Side-chain replacements in a nanobody against a ParE-like toxin

The target is a type II toxin-antitoxin system ParE-like toxin domain-containing protein from Bacillota, possibly a single domain of it: MYELVVLNSAAKQLSKFDKPVRNKIIAVLGEIAANPFIGDRLKGDLATLYSYHLKAAGVEYRIAYQIKEQEVVVIVM

The starting binder is a 115-residue nanobody: QLQLVESGGGLVQAGGSMRLSCAASRNIEDLDMGWHRQAPGKQRELVAKILAGTTYYADSVKGRFTISRDNTKNTVYLQMNSLKVEDTAVYYCAAFDLLELEHYWGQGTQVTVSS

Predicted starting complex, target first:
């Protein structure tokens, strides 16, 4: 399992979602931490940047993250 | 602030079972909750985590320990089965608040496994 590292800007985004959406995103963060390779690797980048897609309350969301050793660095939602 | 109070530790024979509890002072539904342990002379290590129903276990405890939560009681549990002498440690409840980026720790509970 990977350690979740959430950038301050990502935490601020998370805090602004309505609770049902926030809960769904948090559940997805748990799944990513358990297996970060379930997301889509972004094309051509030298960094291990990934994107995970989800829908909540009829809206599509994306979580961008990096994989570094045993950490998942959550960048933007 | 969040307060975490562990209970349920004690002395148990190898092969036995024990359940630890961690009572939180507020709702834990959105928190990354976990158990760590520290054996004498060793560094504190992660044992198990639970976030929104997704669980993680250290390889040394996988299949023997189960983390769970009861959100109505604001309590996280660690069920420890098939205990071994090497499981002897102080067990700490921990929480990470993803919104505030804050870490919280309990005071710890001693678990001693005798052969």
């Amino acid at each position: 399992m990977y350690e979740l590292v959430v950038l301050n800007s990502a935490a601020k985004q998370l805090s602004k979602f309505d609770k049902p959406v926030r809960n769904k995103i948090i559940a997805v963060l748990g799944e990513i931490a358990a297996n970060p390779f379930i997301g889509d690797r972004l094309k051509g980048d030298l960094a291990t940047l990934y994107s995970y897609h989800l829908k909540a309350a009829g809206v599509e969301y994306r979580i961008a993250y990096q994989i570094k050793e045993q950490e998942v660095v959550v960048i933007v939602m | 602030q969040l307060q975490l109070v562990e209970s349920g530790g004690g002395l148990v024979q190898a092969g036995g079972s024990m359940r630890l509890s961690c009572a939180a002072s507020r709702n834990i539904e959105d928190l990354d909750m976990g158990w760590h342990r520290q054996a004498p002379g060793k560094q504190r290590e992660l044992v198990a985590k639970i976030l929104a129903g997704t669980t993680y276990y250290a390889d040394s405890v996988k299949g023997r320990f189960t983390i769970s939560r009861d959100n109505t009681k604001n309590t996280v549990y660690l069920q420890m089965n098939s205990l071994k002498v090497e499981d002897t440690a102080v067990y700490y409840c921990a929480a990470f608040d993803l919104l505030e980026l804050e870490h919280y720790w309990g005071q710890g509970t001693q678990v001693t496994v005798s052969s």

The site spans the target's N-terminal loop (Met1, Tyr2), a strand (Glu3 to Val6) and helical surfaces between Asn8 and Ala34. Numbering runs sequentially along each chain, following no antibody scheme. All structures and binding outcomes here are predicted, not measured.

The first variant carries L99A in CDR3. The starting design has no reliable placement on the target, so the partners of Leu99 are unknown. The predicted outcome for binding is a decline. The variant cannot be placed either, so contacts offer no explanation, and leucine stays.

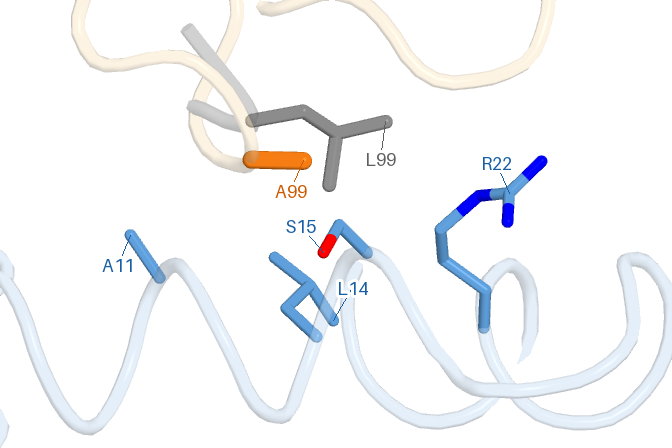
L99A near target Ala11, Leu14, Ser15 and Arg22, with the old side chain gray, the new one orange and target residues blue. Here and below, any dashes link polar atoms that lie close in one sampled model; only those that persist from model to model count as bonds in the text.

F96Y adds a hydroxyl to CDR3's Phe96, whose partners are likewise unknown. So edited, the binder is expected to bind more strongly, and it becomes the best design so far. The complex now takes a defined arrangement, with Tyr96 grazing target Leu4 and Val6, although such light contact does not establish why the hydroxyl helps.

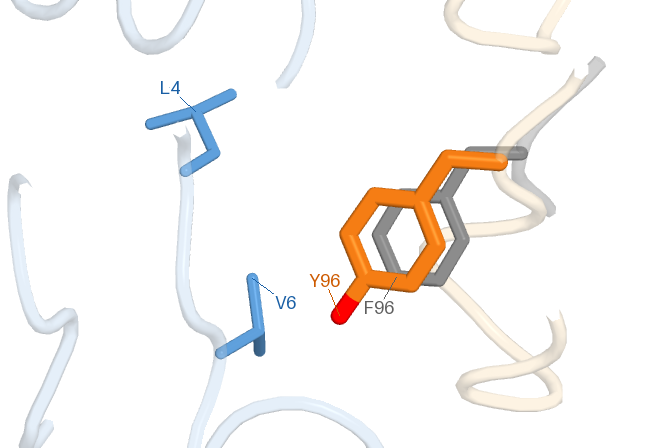
F96Y beside target Leu4 and Val6.

E29D shortens CDR1's Glu29, which has no consistent target partner. Against the best design so far, it likely wins on predicted binding and is kept. Asp29 forms a salt bridge with target Lys19, binder Asp30 gains one with target Arg22, and binder Leu98 meets target Ile26. The shorter acid may seat the loop better against this basic patch.

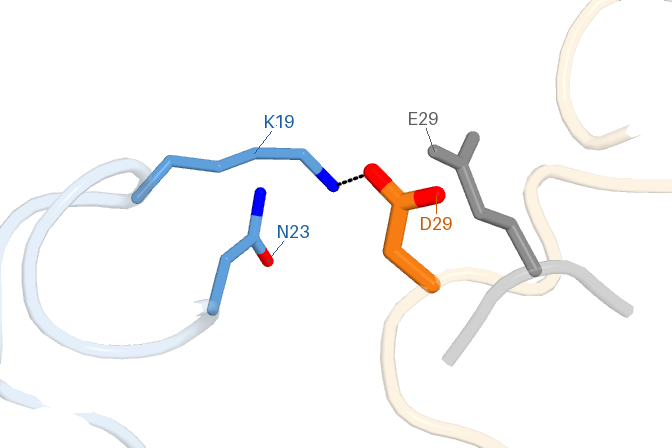
E29D beside target Lys19 and Asn23.

L101M replaces a CDR3 leucine that rests against target Val6, Asn8 and Ala11. The computed binding call is a loss. Methionine keeps the latter two contacts but loses Val6, suggesting that its unbranched chain fits this surface less well.

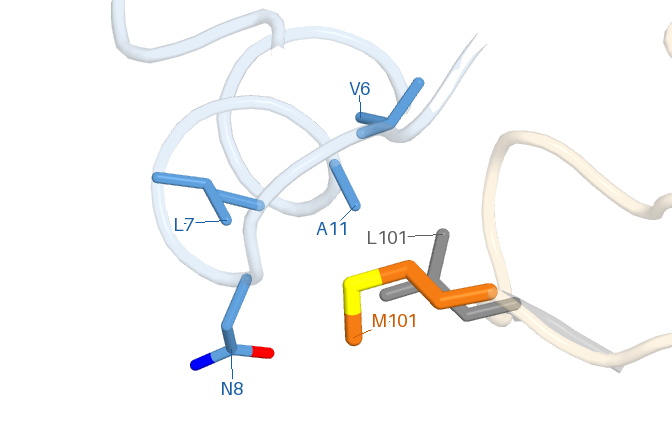
L101M with target Val6, Leu7, Asn8 and Ala11.

L101I exchanges the same leucine for its isomer. This variant is predicted to bind far less strongly. It has no dependable placement, and since size and hydrophobicity hardly change, shape is the likely cause.

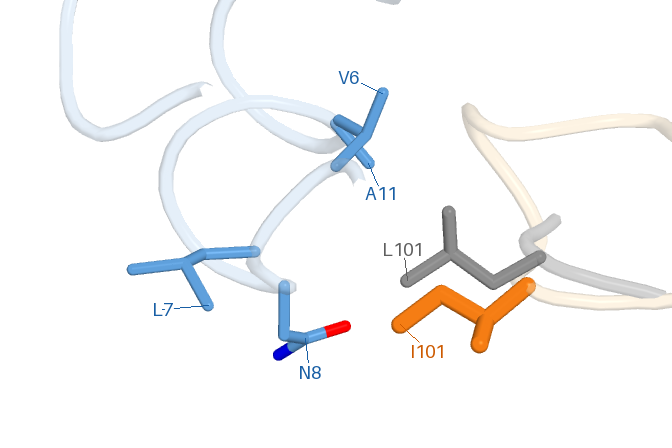
L101I, overlaid on the earlier design's pose, with target Val6, Leu7, Asn8 and Ala11.

In CDR2, L51V shortens a leucine lying against target Ile26 and Gly30. The modelled outcome for binding is a steep decline. No clear arrangement remains, perhaps because valine cannot reach across the helix face.

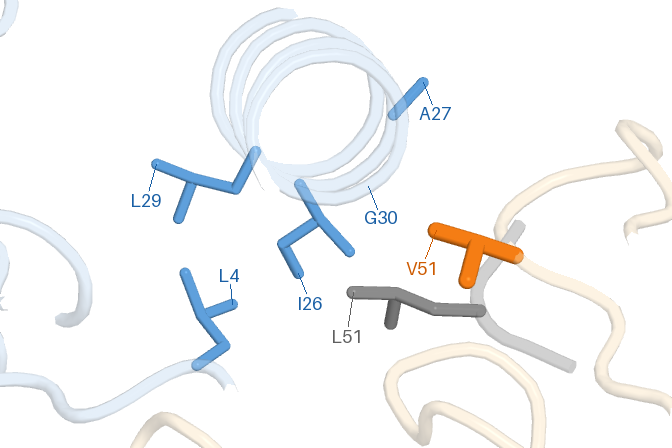
L51V with target Leu4, Ile26, Ala27, Leu29 and Gly30.

L99I alters Leu99, which now contacts target Leu14, Ser15 and Arg22. With this replacement, the binder is expected to bind about as strongly, and leucine is retained. Isoleucine keeps Leu14 and Ser15 but leaves Arg22, and binder Lys49 loses its salt bridge to target Glu3. These losses appear tolerable.

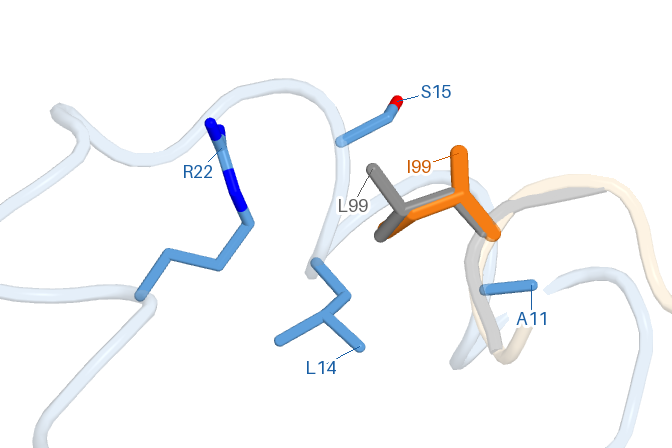
L99I near target Ala11, Leu14, Ser15 and Arg22.

L98I changes the neighbouring leucine, which touches target Ile26. Against the best design so far, it loses on predicted binding. Isoleucine reaches target Leu14 as well as Ile26, so the contacts do not explain the decline.

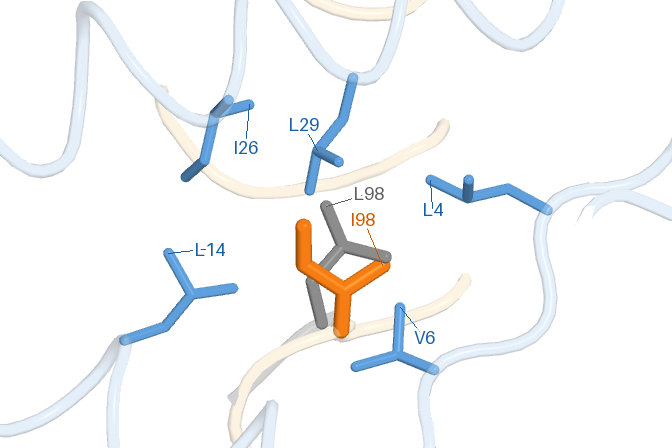
L98I among target Leu4, Val6, Leu14, Ile26 and Leu29.

D29S/L101I removes the acid paired with target Lys19 and alters the leucine against target Val6, Asn8 and Ala11. The computed binding call is a large loss, and the binder's position becomes uncertain. L101I does this alone, so the effect of serine cannot be separated.

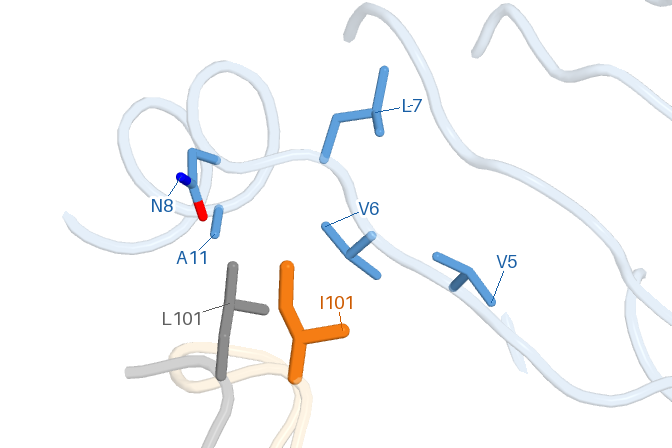
The L101I replacement of D29S/L101I, with target Val5, Val6, Leu7, Asn8 and Ala11.

L101F puts an aromatic ring in place of that same leucine. The variant is predicted to bind much less strongly and has no reliable placement. Three hydrophobic substitutes have now fared worse here, suggesting that fit matters more than hydrophobicity alone.

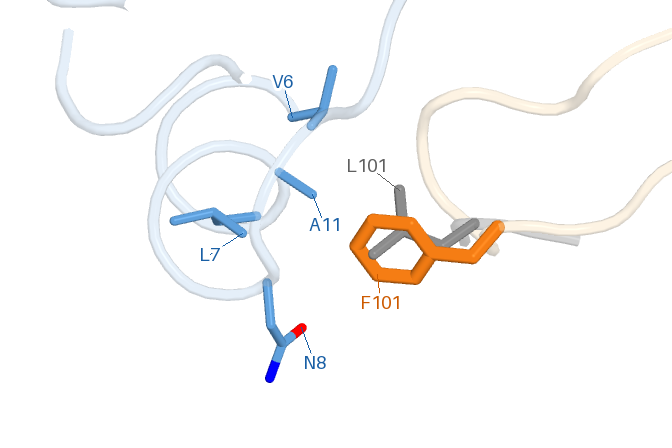
L101F with target Val6, Leu7, Asn8 and Ala11.

Y56R replaces a CDR2 tyrosine that contacts target Met1. The predicted outcome for binding is a large improvement, and the replacement is carried forward. Arg56 keeps Met1, reaches target Ala33 and Ala34, and hydrogen-bonds to the backbone of target Tyr2. Binder Leu46 also meets Met1, and binder Tyr96 hydrogen-bonds to the backbone of target Val6, although binder Asp29 loses its salt bridge. Arginine's long chain and polar tip plausibly let it span the target's N-terminus and helix.

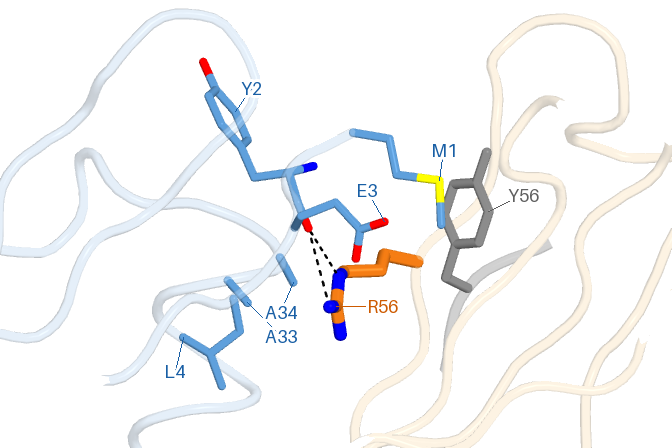
Y56R with target Met1, Tyr2, Glu3, Leu4, Ala33 and Ala34.

L98D introduces a charge where leucine now touches target Leu4 and Ile26. So edited, the binder is expected to bind far less strongly. Its placement is unresolved, probably because burying a carboxylate among nonpolar side chains is costly.

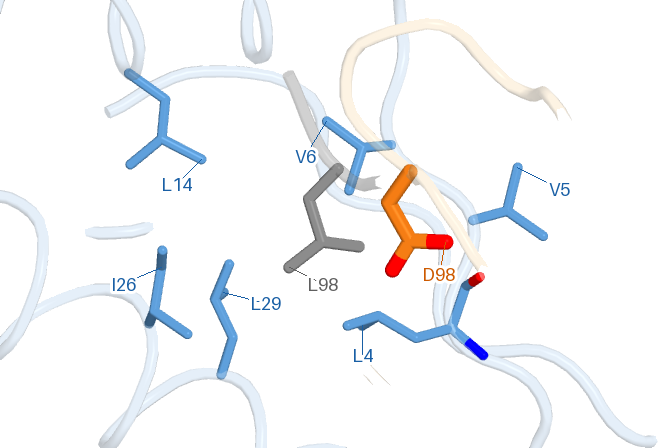
L98D, overlaid on the earlier design's pose, with target Leu4, Val5, Val6, Leu14, Ile26 and Leu29.

R56L replaces the arginine that engages target Met1, Tyr2, Ala33 and Ala34. Against the best design so far, it loses heavily on predicted binding. Leucine retains only Met1 and Ala34, and binder Tyr96 loses its hydrogen bond, while binder Asp29 regains its salt bridge. Nonpolar contact seems a poor substitute for arginine's reach and hydrogen bonding.

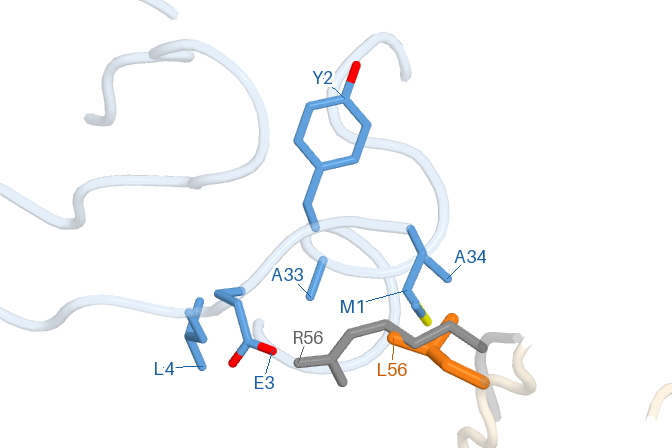
R56L with target Met1, Tyr2, Glu3, Leu4, Ala33 and Ala34.

Y57N/L101P changes a CDR2 tyrosine that brushes target Met1 and the leucine against target Val6, Asn8 and Ala11. The computed binding call is a gain, and both replacements are kept. Asn57 still only brushes Met1, while Pro101 contacts Val6 and Ala11. Binder Asp29 recovers its salt bridge to target Lys19, and binder Leu98 leaves target Leu4. Proline may hold CDR3 in a suitable shape, but neither replacement is tested alone, so neither can be credited.

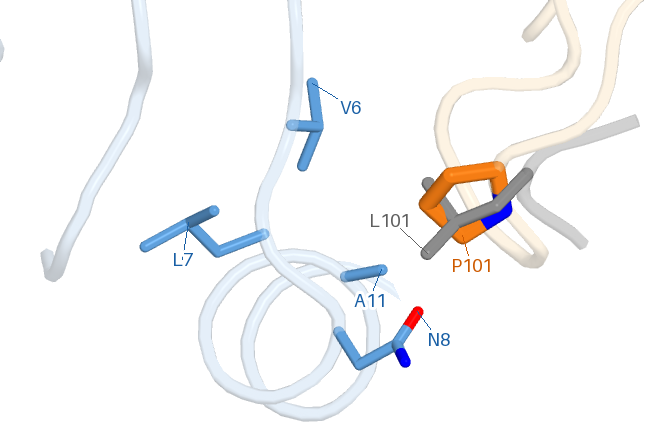
The L101P replacement of Y57N/L101P, with target Val6, Leu7, Asn8 and Ala11.

T54N alters a CDR2 threonine resting on target Gly30. The variant is predicted to bind about as strongly, so threonine stays. Asparagine keeps Gly30, adds target Glu31 and hydrogen-bonds to the backbone of target Ala27. These polar contacts may merely replace similar ones with water.

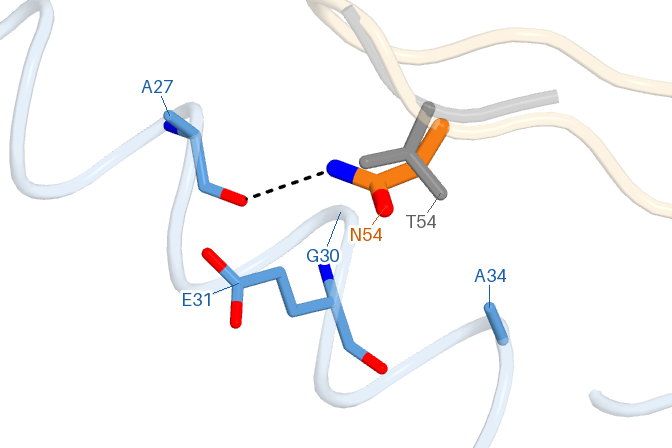
T54N beside target Ala27, Gly30, Glu31 and Ala34.

L51Y/L99M replaces two leucines, the first against target Ile26, Leu29 and Gly30, the second against target Leu14, Ser15 and Arg22. The modelled outcome for binding is a steep decline, leaving no trustworthy arrangement. Tyrosine may crowd the helix, but either replacement could be responsible.

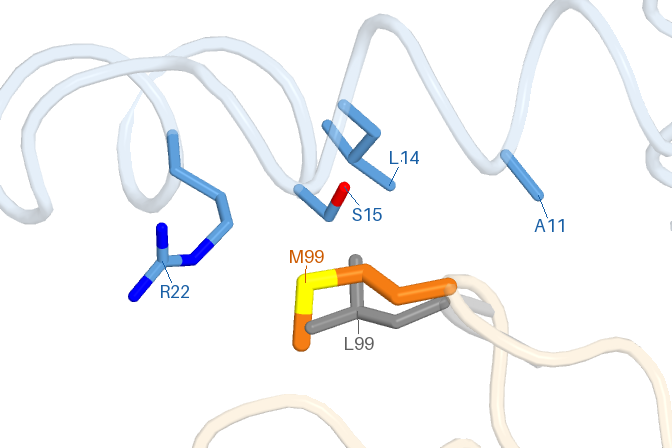
The L99M replacement of L51Y/L99M, near target Ala11, Leu14, Ser15 and Arg22.

T54D substitutes an acid for the threonine on target Gly30. With this replacement, the binder is expected to bind about as strongly, and threonine again stays. Aspartate contacts target Gly30, Glu31 and Ala34 and hydrogen-bonds to the Glu31 backbone. The position appears to accept several small polar residues without rewarding their extra contacts.

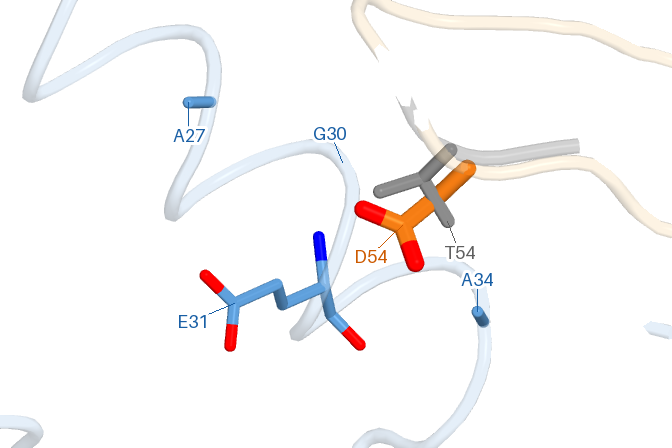
T54D beside target Ala27, Gly30, Glu31 and Ala34.

The best design overall carries E29D/Y56R/Y57N/F96Y/L101P, has a confidently modelled interface and is predicted to bind far better than the start: QLQLVESGGGLVQAGGSMRLSCAASRNIDDLDMGWHRQAPGKQRELVAKILAGTTRNADSVKGRFTISRDNTKNTVYLQMNSLKVEDTAVYYCAAYDLLEPEHYWGQGTQVTVSS

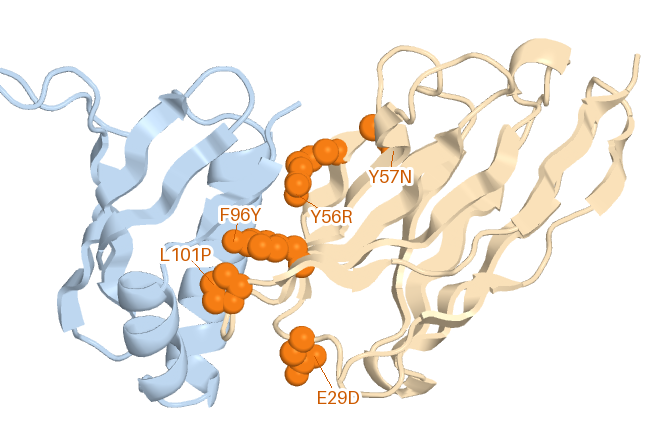
The final complex, with the target pale blue, the binder pale orange and side chains that differ from the start as orange spheres.

The predictions favor a closely fitted nonpolar centre flanked by charged residues. Leucine suits binder positions 51 and 98, around target Ile26, and position 99, beside target Leu14, where isoleucine is also tolerated. Tyrosine at 96 lies along the target strand and hydrogen-bonds to its backbone, while arginine at 56 spans target Met1, Ala33 and Ala34. Binder Asp29, Asp30 and Lys49 pair with target Lys19, Arg22 and Glu3, respectively, although only position 29 is varied. Proline at 101 is favored together with asparagine at 57, and position 54 accepts threonine, asparagine or aspartate. The predictions argue against shortening the binder's leucines at 51 or 99, against isoleucine or aspartate at 98, against tyrosine or leucine at 56, and against methionine, isoleucine or phenylalanine at 101.